Student: Which surface of the target, a (2Fe-2S) ferredoxin domain-containing protein from Nitrobacteraceae, does this nanobody cover?

Target: MPAPHPPRADRPYMTIMPPQSSPTIARPKRPPPVLICGKCLSRIDDGKKLKQALKAELKQRAVADGGKRAKLVTTGCLGICPKRAVVTASAATLGRGEYVLMEDRKDVADAMAALMPEEEA

Starting nanobody: DVQLVESGGGSVQAGGSLRLSCAASGKTFSELIFGWFRQAPGKEREGVAAGGQGSPVSYYADSVKGRFTVSLDNAENTVYLQMNSLKPEDTALYYCAAVPAYDDSDYMDLSDYYWGQGTQVTVSS

Tutor: Mainly the target helix around Q52 to D65, plus nearby loops bearing R30, R69 and K71. Numbering runs sequentially along each chain, without an antibody scheme. All structures and outcomes here come from computation, not experiment. Each mutant is compared with its parent, the best design so far.

Student: What do the binder substitutions G52R and M108Y do?

Tutor: The mutant ranks much higher and becomes the parent. In CDR2, glycine hardly reaches target Q60, whereas arginine hydrogen-bonds to it, lies against target A56 and forms a salt bridge with E57. CDR3 position 108 meets target K59 either way. Filling the space at 52 plausibly helps, though neither substitution is isolated here.

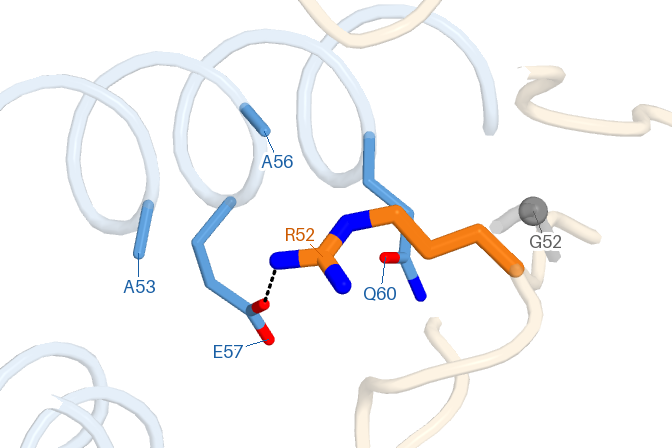
G52R, with the old side chain gray, the new one orange and target A53, A56, E57 and Q60 blue. The close-ups each come from a single predicted structure, whose polar contacts are dashed; some don't hold up in repeat predictions, and the text doesn't count them.

Student: And Y102E, in CDR3?

Tutor: It is computed to be strongly unfavorable. Tyrosine rests on target Q52 and A56, while glutamate keeps only Q52. A charged group probably covers alanine's methyl poorly compared with a ring.

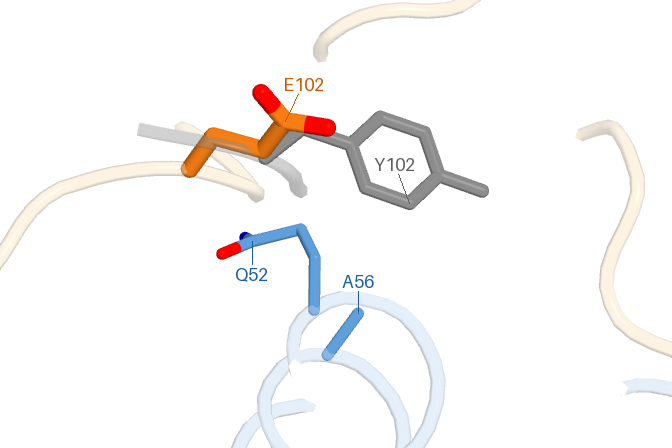
Y102E beside target Q52 and A56.

Student: What about G35R, D106W and Y107K together?

Tutor: They rank far lower. The CDR1 arginine reaches target V63 and A64, and binder 107 shifts from target R30 to K68. Tryptophan gives up the aspartate's salt bridges to target K55 and R69. Adding positive charge near this basic surface may hurt.

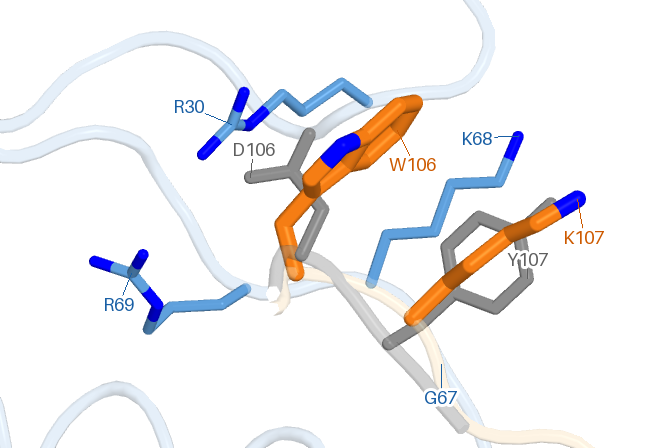
D106W and Y107K near target R30, G67, K68 and R69, with the old binder laid onto the new pose.

Student: How does Y102N fare?

Tutor: It ranks lower. Asparagine only grazes target Q52 and A56. Since a neutral replacement also suffers, the ring's coverage seems to matter.

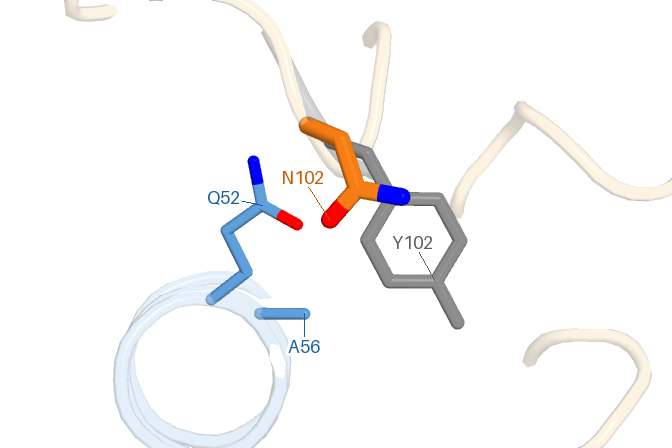
Y102N with target Q52 and A56.

Student: Suppose CDR3 takes D106W, Y108W and Y113W?

Tutor: That mutant ranks much lower. Binder 106 trades its salt bridges for contact with target K59, binder 108 moves from K59 to target A62, V63 and G67, and binder 113 stays on V63. Framework V48 loses its backbone hydrogen bond to target A64, suggesting that the bulk disturbs the fit.

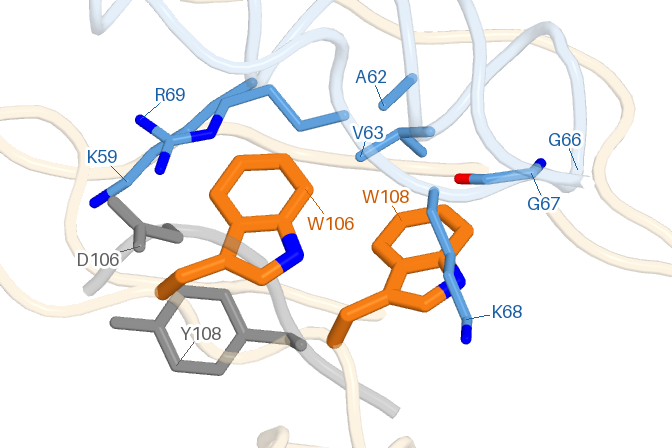
Y108W and D106W among target K59, A62, V63 and G66 through R69.

Student: What happens with P100L?

Tutor: The ranking is essentially unchanged, so the parent stays. This CDR3 position hydrogen-bonds to target K59 through its backbone, which leucine does too.

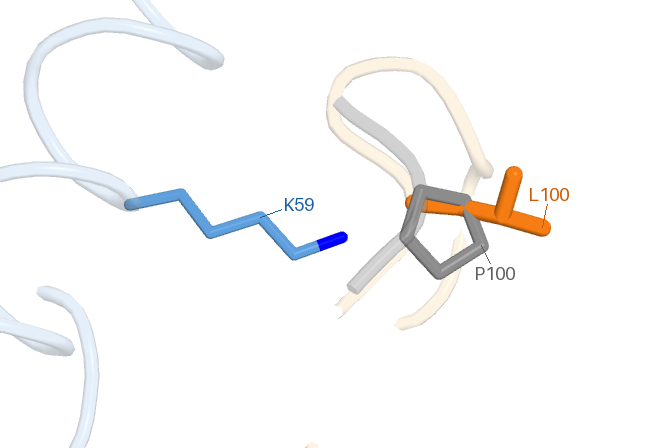
P100L next to target K59.

Student: And I33Y, G51Q and V99T?

Tutor: Together they are computed to be highly unfavorable. In the parent, CDR1 I33 nestles against target K59, Q60 and V63, while binder G51 and V99 skim that helix. The mutant cannot be placed reliably, so crowding is only a guess.

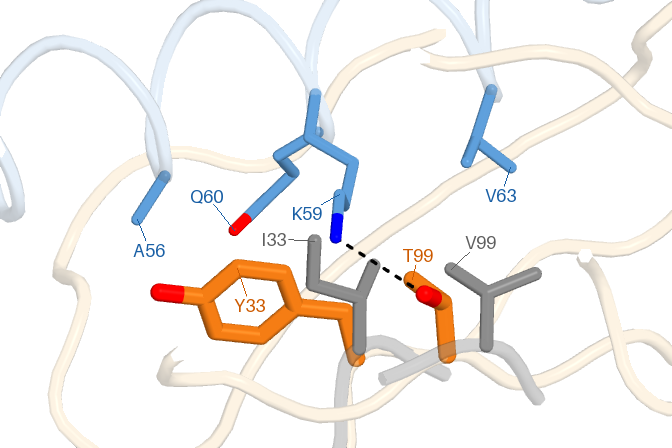
I33Y and V99T with target A56, K59, Q60 and V63.

Student: What of Y59F with L110F?

Tutor: The pair ranks far lower. Without its hydroxyl, CDR2 residue 59 loses the hydrogen bond to target E57 and shifts toward V63 and A64. In CDR3, residue 110 exchanges target G66 for A62, V63 and G67. Either rearrangement could be responsible.

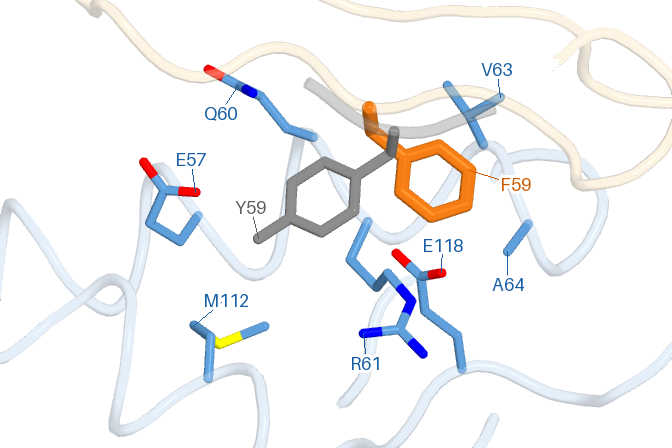
Y59F amid target residues including E57, Q60, R61, V63 and A64.

Student: How about D106I and Y108M?

Tutor: This mutant ranks about level with the parent, which is retained. Isoleucine touches target K71 instead of pairing with K55 and R69, and methionine keeps the contact with target K59. Those salt bridges therefore look dispensable, at least in this combination.

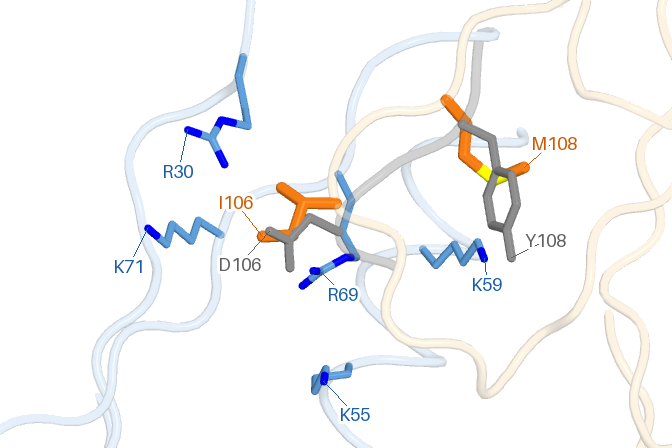
D106I and Y108M near target R30, K55, K59, R69 and K71.

Student: What does R52F do?

Tutor: It is computed to be favorable and is carried forward. Phenylalanine still leans on target Q60, although arginine's hydrogen bond there, its A56 contact and its E57 salt bridge disappear. The backbone of binder A50 gains a hydrogen bond to Q60, so the ring may let CDR2 settle better against the helix.

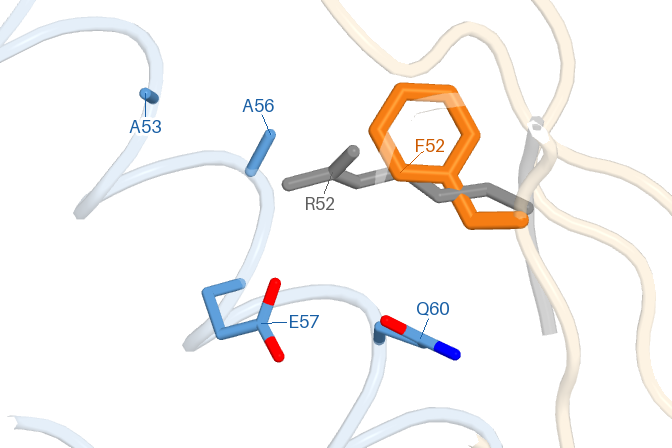
R52F facing target A53, A56, E57 and Q60.

Student: And S105N, Y108L and D109S, all in CDR3?

Tutor: The mutant ranks higher and takes over as parent. Serine 105 only brushes target K55 and R69, whereas the asparagine's backbone hydrogen-bonds to target K59. Leucine keeps tyrosine's K59 contact, and binder 109 has no lasting partner either way. Binder D104 now pairs with target K55, while binder D106 leaves K55 for target R30. The loop may be matching its charges better, but no single substitution earns the credit.

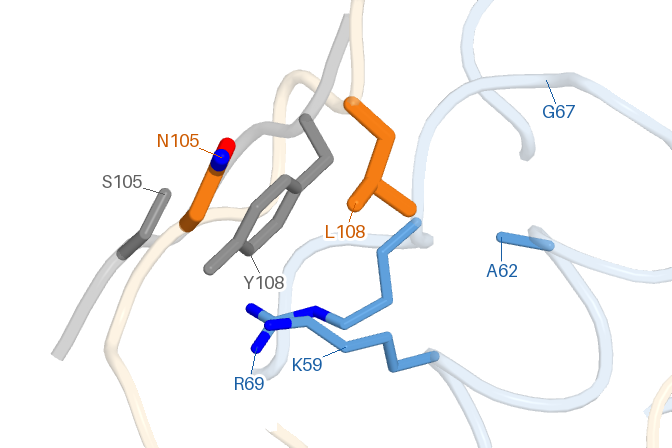
Y108L and S105N beside target K59, A62, G67 and R69.

Student: What comes of S55V with D106L?

Tutor: It ranks much lower. In the parent, CDR2 S55 hydrogen-bonds to target E57, and binder D106 pairs with target R30, R69 and K71. Hydrophobic side chains can do neither job, though the mutant's placement is too uncertain to show what happens.

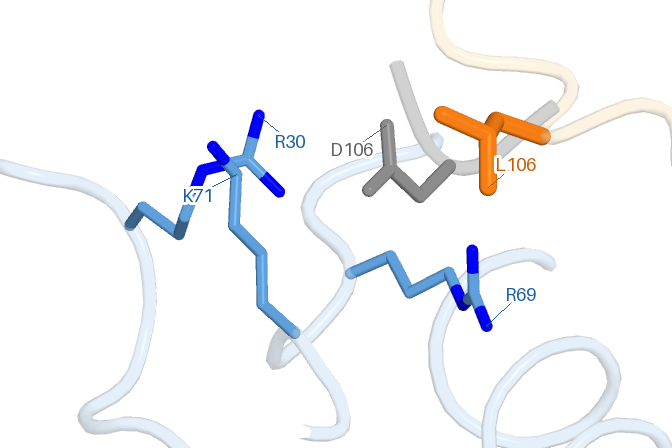
D106L with target R30, R69 and K71.

Student: And S55H alone?

Tutor: That is computed to be strongly unfavorable. Histidine preserves the hydrogen bond to target E57, but binder A50 loses its bond to target Q60, binder F52 leaves Q60, and binder P56 leaves target A109. The larger side chain probably displaces CDR2.

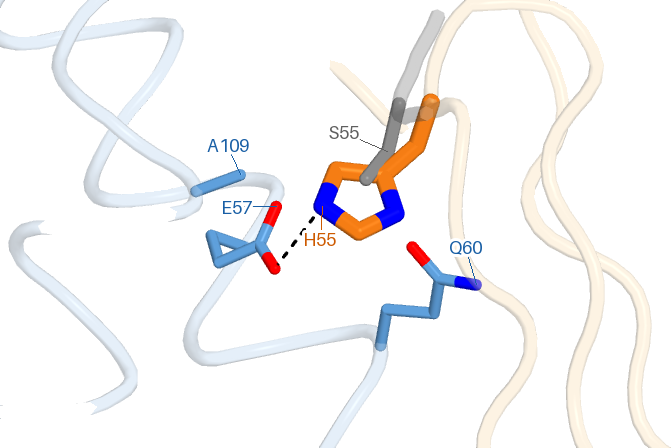
S55H near target E57, Q60 and A109.

Student: How do T28D, F52R and S109D compare?

Tutor: They rank lower. Binder 28 and 109 make no consistent contact before or after. Arginine recovers its salt bridge to target E57, yet the backbones of binder A50, Y60 and N105 lose hydrogen bonds to target Q60, R61 and K59, respectively. That fits the earlier preference for phenylalanine, although the added aspartates may contribute.

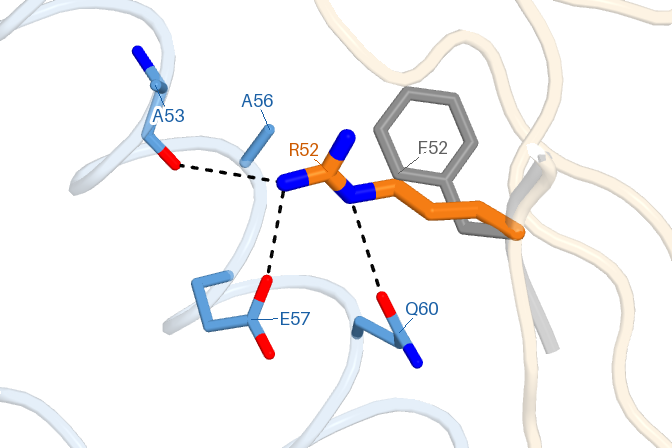
F52R against target A53, A56, E57 and Q60.

Student: What about S55D and Y102V?

Tutor: The mutant ranks far below the parent. Aspartate hydrogen-bonds to target Q60 but puts a negative charge beside target E57, serine's former partner. Valine scarcely reaches target Q52 and misses A56. Repulsion and lost coverage may both count.

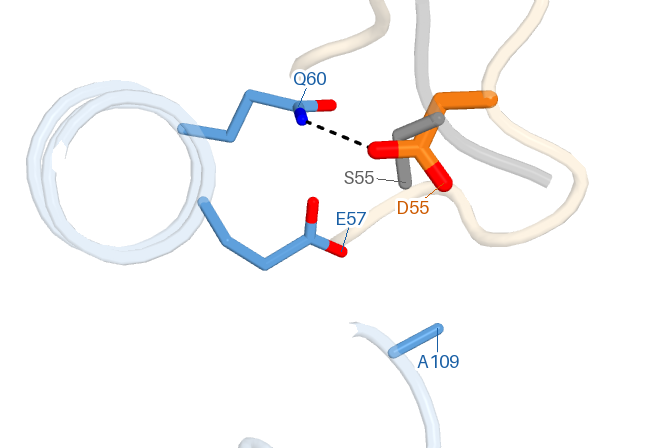
S55D alongside target E57, Q60 and A109.

Student: And P100I?

Tutor: It is computed to be unfavorable. Its backbone bond to target K59 survives, but binder N105 loses its own, and binder D104 parts from target K55. Since leucine is tolerated in an earlier parent, isoleucine's branching near the backbone may be what unsettles the loop.

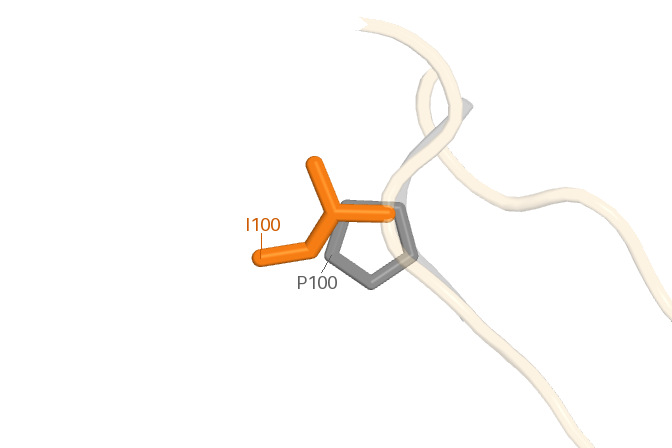
P100I, with no target residue close enough to be drawn.

Student: Which design is best overall?

Tutor: The one carrying G52F, S105N, M108L and D109S relative to the start. It ranks far higher than the starting nanobody, and its interface is predicted with confidence.

Its sequence: DVQLVESGGGSVQAGGSLRLSCAASGKTFSELIFGWFRQAPGKEREGVAAGFQGSPVSYYADSVKGRFTVSLDNAENTVYLQMNSLKPEDTALYYCAAVPAYDDNDYLSLSDYYWGQGTQVTVSS

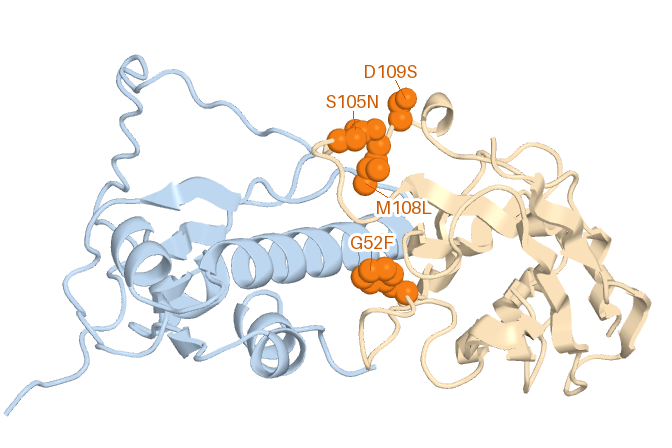
The final complex, with the target pale blue, the binder pale orange and side chains that differ from the start as orange spheres.

Student: So what does this target want from a binder?

Tutor: The predictions favor nonpolar and aromatic coverage of its helix: binder F52 on target Q60, binder Y102 across target Q52 and A56, and binder I33 against target K59, Q60 and V63. Binder 108 can meet K59 with leucine, methionine or tyrosine. Target E57 appears best served by hydroxyls, from the binder's small S55 and its Y59. Acidic CDR3 residues D103, D104 and D106 complement the target's lysines and arginines, although position 106 accepts isoleucine in one combination. The evidence for binder I33 and Y59 comes only from combined substitutions.

The predictions disfavor bulk or, probably, negative charge at binder 55, losing the ring at 102, isoleucine at 100, and loading CDR3 with tryptophans. They tend to favor side chains that preserve the binder's backbone hydrogen bonds to target K59, Q60, R61 and A64, even at the price of a salt bridge.